Interviewer: The target is the putative DNA repair protein RadC from Wolbachia, with this sequence: MNKSKEEIEFRILESKGKALLDREIMETFLSAVHERPQAQEIAKNLVNTYTGVGRILGREMDDLKVIEGVTDSAVAMIMCVKETLETSVMD

The starting design is an 87-residue minibinder: GVKEELKEVIETIKELIEELEEIEKKGIEKRKKNLVITALKAALSRVQKALKLVKEDPAYEDYAEELISNVNIPILLVKRFIKKLKQ

Modelled complex:
């Protein structure tokens, strides 16, 4: 009983940590082209819409552009990440 | 130091923009190229502003170091994008 409760609580904490990590990853990429407050807001909107970095990377450029606050520069950064990962997988 | 690193990053970004502007593409590849140029110009503006701030006040050195670290990631990604674009 106690082990089952602890495992459930740990999974909830782990899930929150993953969501925060994904927003931090996106914010870091976007901080190259935006001041941190704007990068944070864009990252939040992307993760809230698509739940994580992997799903964000799977979207087409036009799908990303319609999300509130997302700019051409943000789309370019995401696209470059996607293109790099696709190249690595080809080997 | 930080000022020298900023100057090196500025020159690298300018070189990447020039390289991309000389690559002729059409359709989706041209659109992707133009988006990357837009992002590099945004990064360039931020790094140039950071250099000006650090020259005026050393308190900005920590801000500038963080910006350099963040900008080096897209510099690497853009170099790989250019290699792919030239294939």
């Amino acid at each position: 009983m106690n082990k089952s409760k602890e495992e459930i609580e740990f999974r909830i904490l782990e899930s929150k940590g993953k969501a925060l990590l994904d927003r931090e990853i996106m914010e870091t990429f976007l901080s190259a082209v935006h001041e941190r407050p704007q990068a944070q807001e864009i990252a939040k909107n992307l993760v809230n819409t698509y739940t994580g970095v992997g799903r964000i990377l799977g979207r087409e450029m036009d799908d990303l552009k319609v999300i509130e606050g997302v700019t051409d520069s943000a789309v370019a950064m995401i696209m470059c990440v996607k293109e790099t990962l696709e190249t690595s997988v080809m080997d | 130091g930080v000022k020298e690193e900023l100057k090196e990053v500025i020159e690298t970004i300018k070189e990447l923009i020039e390289e991309l502007e000389e690559i002729e593409k059409k359709g989706i590849e041209k659109r992707k190229k133009n988006l990357v140029i837009t992002a590099l110009k945004a990064a360039l503006s931020r790094v140039q502003k950071a250099l000006k701030l650090v020259k005026e006040d050393p308190a900005y050195e920590d801000y500038a170091e963080e910006l350099i670290s963040n900008v080096n990631i897209p510099i690497l990604l853009v170099k790989r994008f250019i290699k792919k674009l030239k294939q």

How does it sit on the target?

Designer: Its second and third helices form the interface. On helix 2, Arg31 and Lys32 make salt bridges to the target's Asp62 and Glu83, while Arg46 reaches the target loop at His34 and Glu35. On helix 3, Pro74, Leu77 and Phe81 lie along a largely nonpolar stretch of target helix, from Met77 to Thr84. All structures and outcomes here are computed, so real binding may differ.

Interviewer: With that design as the template, what do A43L, R46E and R80E do?

Designer: Computed binding goes down sharply, and the mutant cannot be placed reliably on the target. In the template, Arg46 hydrogen-bonds to the target backbone at Ser31 and His34 and pairs with Glu35, which a glutamate would probably repel. However, Ala43, near target Ala32 and Val33, and Arg80, against target Thr84, change too, so the blame may be shared.

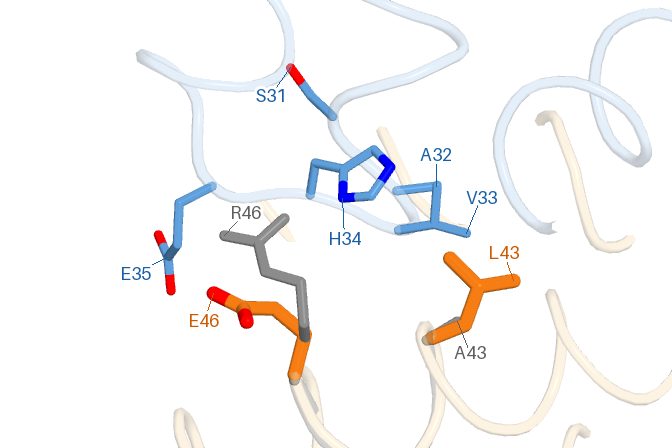
R46E and A43L laid onto the template's pose near target Ser31 to Glu35, with old side chains gray, new ones orange and target residues blue. Each close-up shows one of several predicted models, with close polar atoms joined by dashes; some don't hold up in repeat predictions, and the text doesn't count them.

Interviewer: What about E61K with N70D?

Designer: Computed binding stays about level, and the template is kept. Binder position 61 has no lasting target contact with either charge. Asp70 rests on target Ser31, as the asparagine does, and adds a salt bridge to target Arg36. Such a pair may gain little because both charges must give up some contact with water.

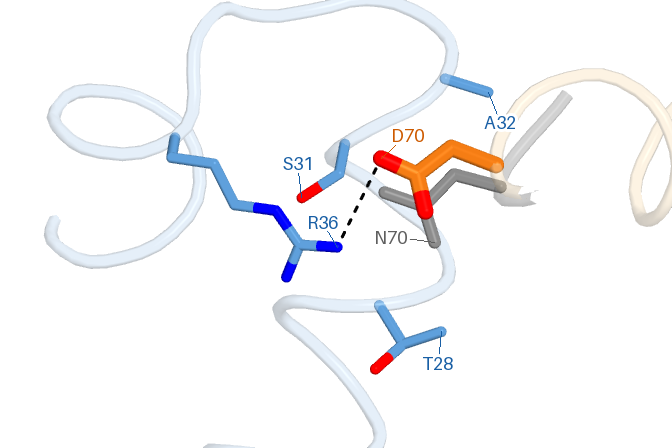
N70D beside target Thr28, Ser31, Ala32 and Arg36.

Interviewer: And L35E, N70A and K84Q?

Designer: That mutant is computed to be unfavorable. Binder Leu35 lies against target Asp72 and Ala76, whereas the glutamate touches target Met61 instead, perhaps pushed away by the aspartate. Binder Arg31 also loses its salt bridge, and Lys32 its packing. Ala70 still meets target Ser31, and Gln84 gains a hydrogen bond to target Thr87, but the set is dropped.

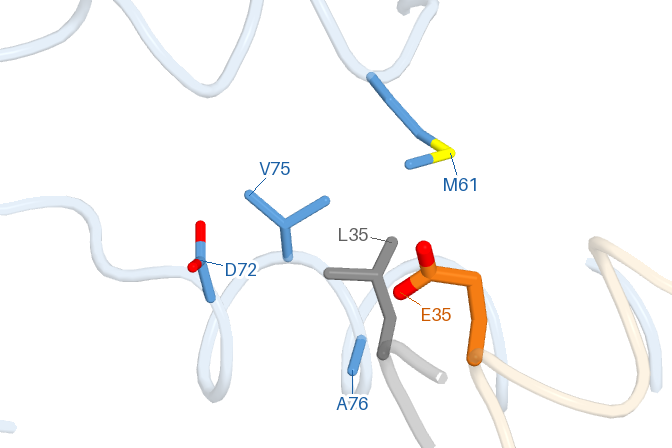
L35E among target Met61, Asp72, Val75 and Ala76.

Interviewer: How do E22N, A42D and R80H fare?

Designer: Computed binding goes up, and this mutant becomes the template. Asp42 keeps the alanine's contact with target Val33 and adds a hydrogen bond to target Ser73, whose hydroxyl suits a carboxylate. His80 only grazes target Thr84, binder Phe81 gains contact with target Cys80, and position 22, on helix 1, stays out of the interface. The hydrogen bond is a plausible cause, though no replacement is isolated.

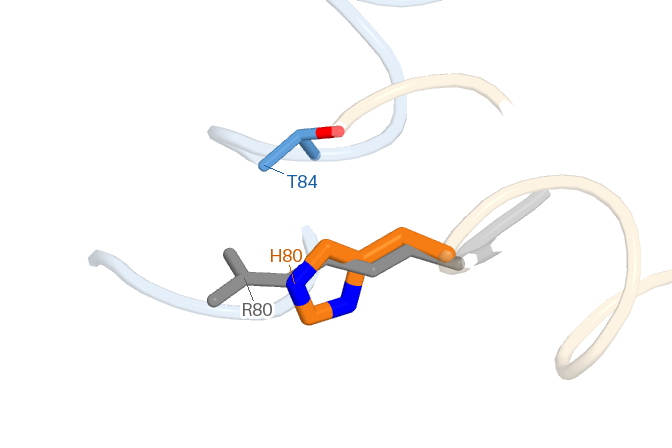
R80H next to target Thr84.

Interviewer: What happens with K32D, T38S and N70S?

Designer: They are computed to be strongly unfavorable. Lys32 lays its long chain on target Met61 and Met79 and its charge against Glu83. Aspartate keeps only Met79, and neighboring binder Arg31 lets go of target Met61 and Asp62. Reversing a charge beside this acidic patch seems the likeliest problem, since Ser38 remains marginal and Ser70 still touches target Ser31.

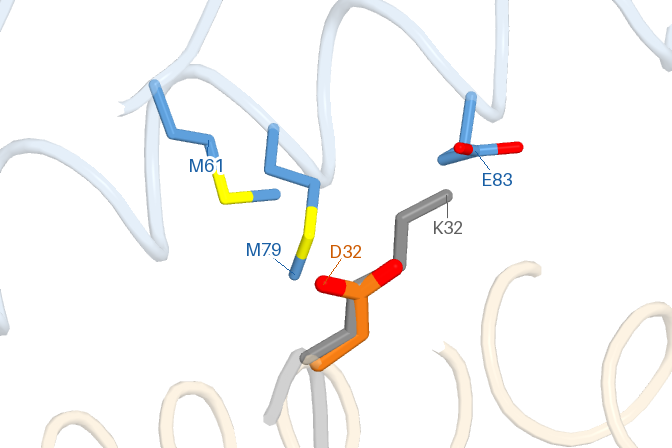
K32D with target Met61, Met79 and Glu83.

Interviewer: What do V9T and E66D do?

Designer: They leave computed binding essentially unchanged, and the template stands. Position 9, on the binder's first helix, makes no stable contact with the target. Asp66 forms a salt bridge to target Arg36 that Glu66 does not maintain in this template, yet the pair of replacements shows no net benefit.

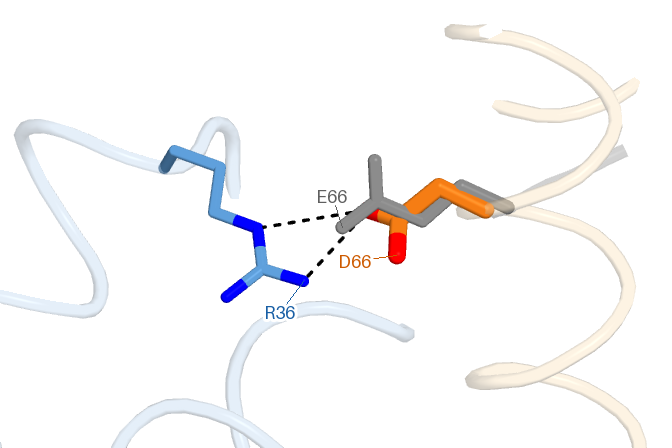
E66D beside target Arg36.

Interviewer: And S69F with L76I?

Designer: The pair is computed to be neutral and is not carried forward. Both positions are on helix 3, but neither engages the target consistently, before or after. Adding a large nonpolar ring presumably achieves little when it has no surface to cover.

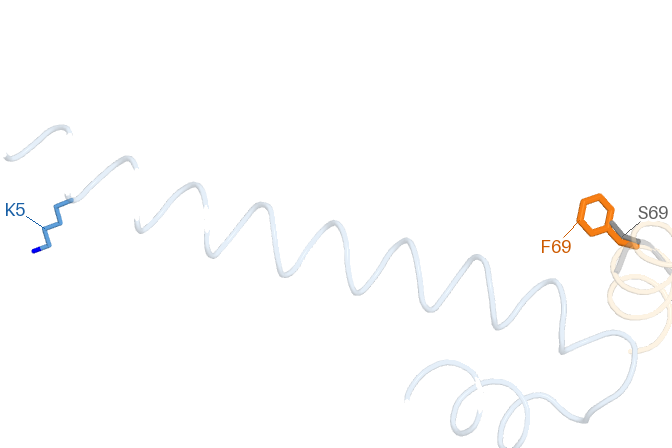
S69F shown with target Lys5.

Interviewer: What follows from D42I and N70Q?

Designer: Computed binding goes down a long way. Ile42 still touches target Val33, but its side chain cannot hydrogen-bond to Ser73. Gln70 stays on target Ser31, while the contacts of binder Arg46 and Lys84 rearrange. The lost bond, the branched bulk of isoleucine or the extra length of glutamine could each contribute.

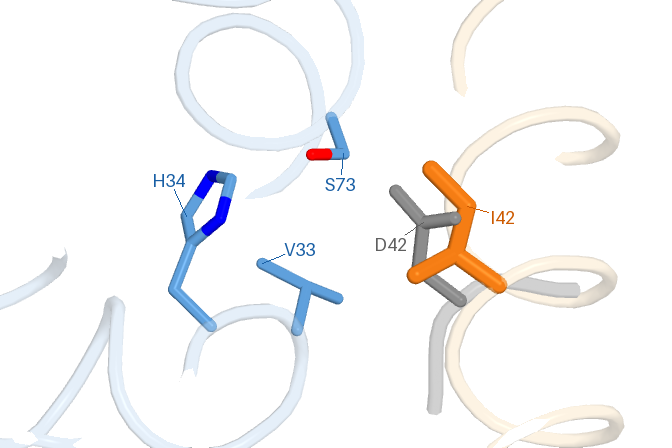
D42I near target Val33, His34 and Ser73.

Interviewer: How about A43V and I73F?

Designer: This mutant is computed to be favorable and takes over as the template. Ala43 hardly reaches target Ala32 and Val33, whereas valine settles against both. Phe73 meets target Phe29, as isoleucine does, now with an aromatic ring. Binder Arg46 gains a hydrogen bond to the backbone of target Ala32, although it and Asp42 come off Val33. Better nonpolar filling at either replaced position may explain the gain.

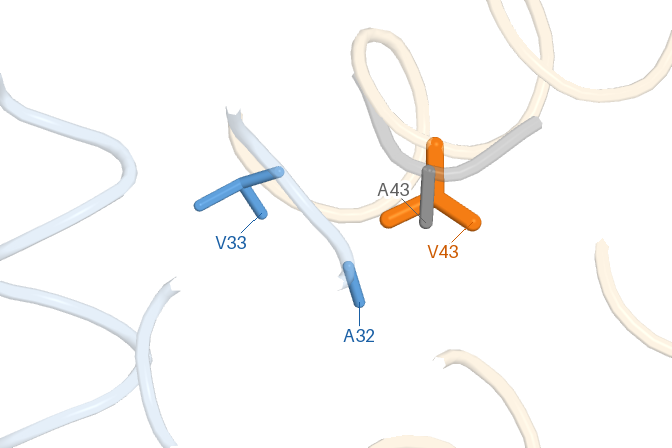
A43V beside target Ala32 and Val33.

Interviewer: What do D42A, V43A and L77K do together?

Designer: They are computed to be highly unfavorable. The alanines give up the hydrogen bond to target Ser73 and the valine's close fit on target Ala32 and Val33. Binder Leu77 sits against target Cys80, Val81 and Thr84; lysine loses Val81 and brings a charge to a mostly nonpolar patch. That could be costly, but this mutant alone cannot separate the causes.

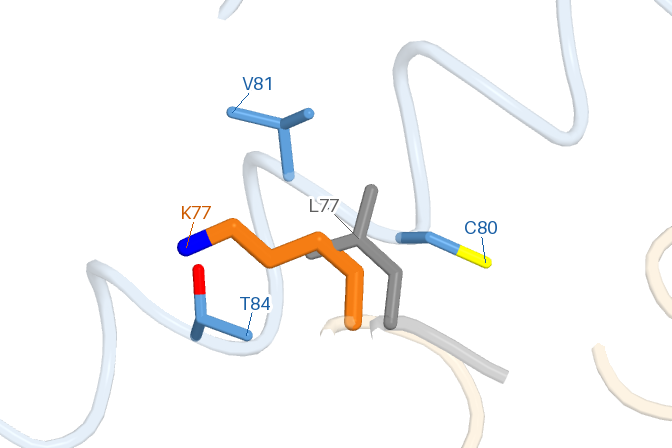
L77K with target Cys80, Val81 and Thr84.

Interviewer: And A39Q, F81W and K84S?

Designer: Computed binding goes down steeply. Ala39 touches target Ser73, and glutamine extends that to Val33, Ala76 and Met77, possibly forcing a polar amide into nonpolar surroundings. Trp81 keeps target Met79 and Glu83 but loses Cys80, and binder position 84 stays peripheral. Reaching more of the target need not mean fitting it better.

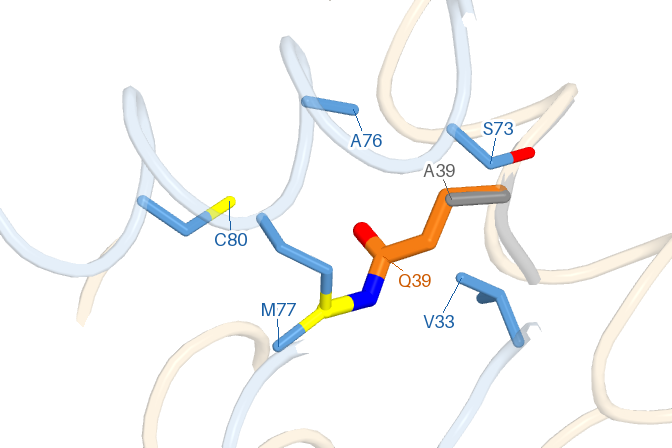
A39Q near target Val33, Ser73, Ala76 and Met77, with the old binder laid onto the new pose.

Interviewer: What about P74W with F81G?

Designer: The combination is computed to be very unfavorable. Gly81 has no side chain to take over the phenylalanine's contacts with target Met79, Cys80 and Glu83, and glycine also tends to weaken helices. Trp74 adds target Val33 to the proline's contacts with Ala32 and Met77, but binder Val43 comes away from Ala32, which suggests crowding.

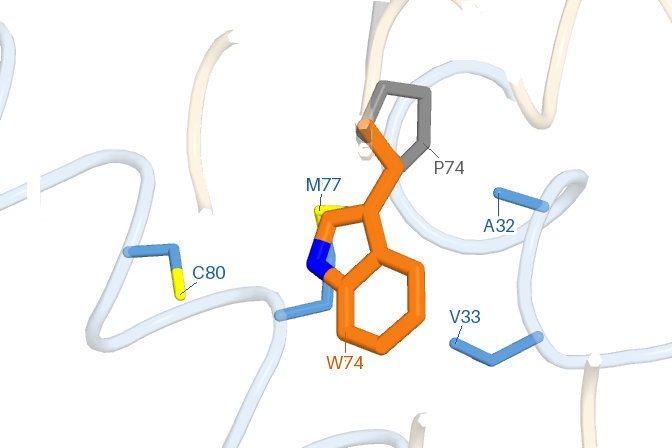
P74W among target Ala32, Val33, Met77 and Cys80.

Interviewer: How do R31H and L35V turn out?

Designer: Computed binding goes down heavily. His31 loses the arginine's salt bridge to target Asp62 and only brushes Met61. Val35 keeps target Ala76 but no longer reaches Asp72. Binder Ile28 and Lys32 also leave Met61, so the shorter side chains appear to loosen this end of helix 2.

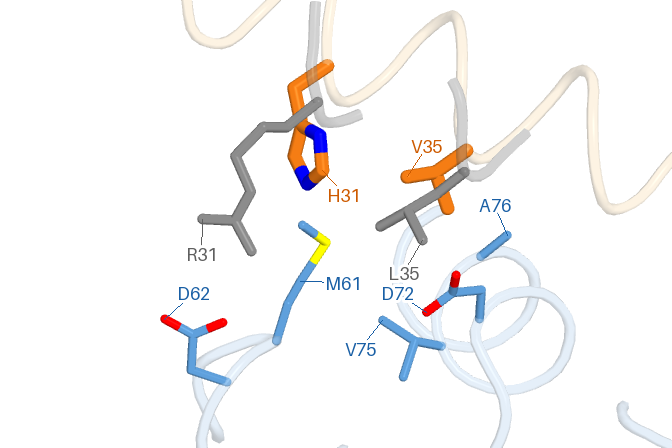
L35V and R31H near target Met61, Asp62, Asp72 and Ala76.

Interviewer: What is the effect of K32F, L77Q and K84S?

Designer: It is computed to be severely unfavorable, and no dependable bound arrangement emerges, so only the old contacts offer clues. Phenylalanine cannot reproduce the salt bridge from Lys32 to target Glu83, and glutamine is a polar substitute for Leu77 against target Cys80 and Val81. Binder Lys84 has little contact to lose.

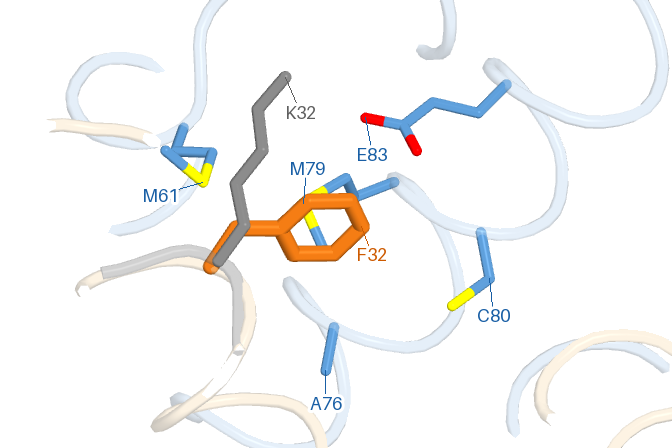
K32F laid onto the template's pose near target Met61, Met79 and Glu83.

Interviewer: And E66D with P74A?

Designer: Computed binding goes up, and both replacements enter the template. Asp66 pairs with target Arg36, as Glu66 does here. Ala74 keeps target Met77 and gives up Ala32, which binder Asn70 now touches, while Arg46 regains target Val33. Since E66D is neutral alongside V9T, P74A is the likelier contributor, perhaps because proline strains a helix and alanine relieves that while staying small. Neither appears alone, however.

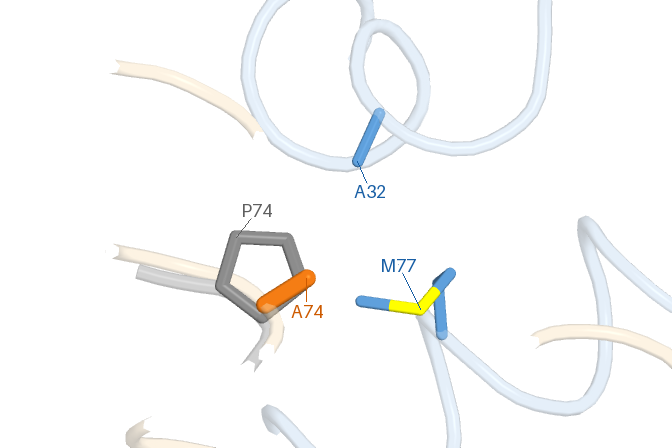
P74A beside target Ala32 and Met77.

Interviewer: What do V43L, R46H and K84H do?

Designer: With those, computed binding goes far down. His46 retains hydrogen bonds to the target backbone at Ser31 and Ala32, but loses the one at His34 and the salt bridge to Glu35, which binder Lys49 picks up. Leu43 touches the same residues as valine, and His84 shifts from target Glu83 to Thr87. Losing arginine's reach and charge would fit both this mutant and the one with R46E, but both also carry Leu43, which may be too large.

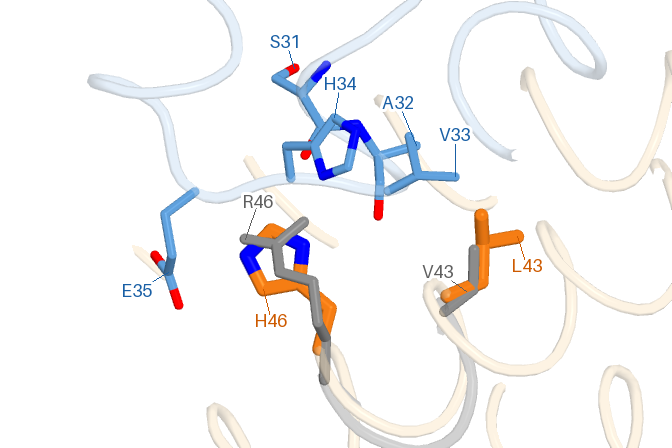
R46H and V43L along target Ser31 to Glu35.

Interviewer: How about D42S and N70I?

Designer: They are computed to be strongly unfavorable. Ser42 preserves the hydrogen bond to target Ser73 and also touches Val33. Ile70 adds target Thr28 to the asparagine's contacts with Ser31 and Ala32. Meanwhile binder Asp66 loses its salt bridge, Arg46 its bond to target Ala32, and Tyr63 its packing against target Glu35. The branched, nonpolar isoleucine may disturb this polar neighborhood.

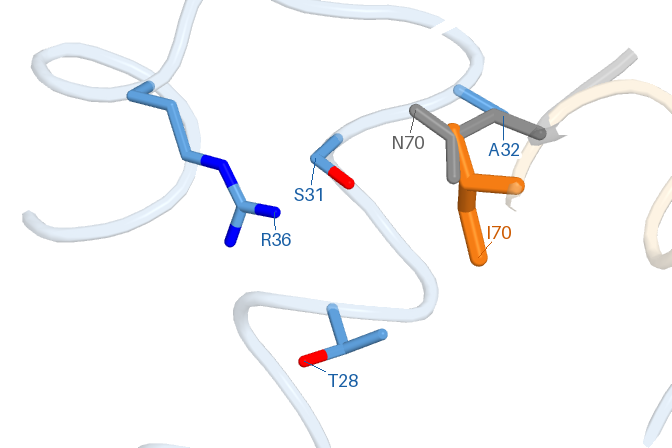
N70I with target Thr28, Ser31, Ala32 and Arg36.

Interviewer: And D42A with V43A?

Designer: Computed binding holds roughly steady, so the template stays. Ala42 trades the bond to target Ser73 for contact with Val33, and Ala43 only skims the target, while binder Val71 meets target Ala32, perhaps compensating. This points to L77K as the main cost when it accompanies these same replacements, although the template differs. It also suggests that the drop with D42I and N70Q involves more than a lost hydrogen bond.

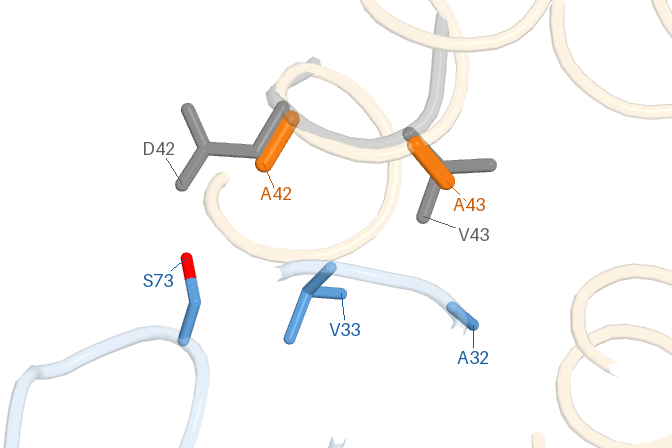
D42A and V43A near target Ala32, Val33 and Ser73.

Interviewer: Which design is best overall?

Designer: The template carrying E22N, A42D, A43V, E66D, I73F, P74A and R80H. Its computed binding is far above that of the start, and its interface is predicted with confidence, with His80 now touching target Thr84 and hydrogen-bonding to Thr87. Its sequence is: GVKEELKEVIETIKELIEELENIEKKGIEKRKKNLVITALKDVLSRVQKALKLVKEDPAYEDYAEDLISNVNFAILLVKHFIKKLKQ

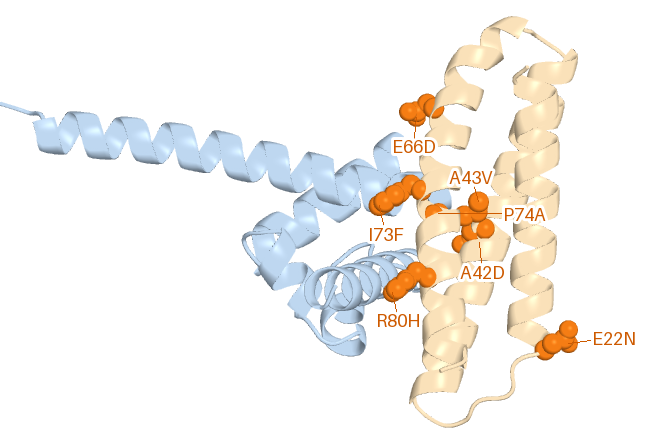
The whole final complex, with the target pale blue, the binder pale orange and side chains that differ from the start as orange spheres.

Interviewer: So what does this target want from a binder?

Designer: The predictions favor long, positive side chains on helix 2: Arg31 for target Asp62, Lys32 for target Glu83, and Arg46 for target Glu35 and the nearby backbone. They also favor nonpolar packing, with Leu35 on target Ala76, Phe73 on target Phe29, and Leu77 and Phe81 around target Cys80. Small residues suit binder positions 39 and 74, and asparagine or aspartate suits 70. Asp42 and Val43 fit, though alanines there do about as well.

Because the replacements come in groups, the cautions are inferences. In the binder, avoid acids at 32, 35 and 46, charged or polar residues at 77, added bulk at 39, 70 and 74, isoleucine at 42, leucine at 43, and shorter side chains at 31, 35 and 81. An extra contact is rarely predicted to help if it disturbs those already in place.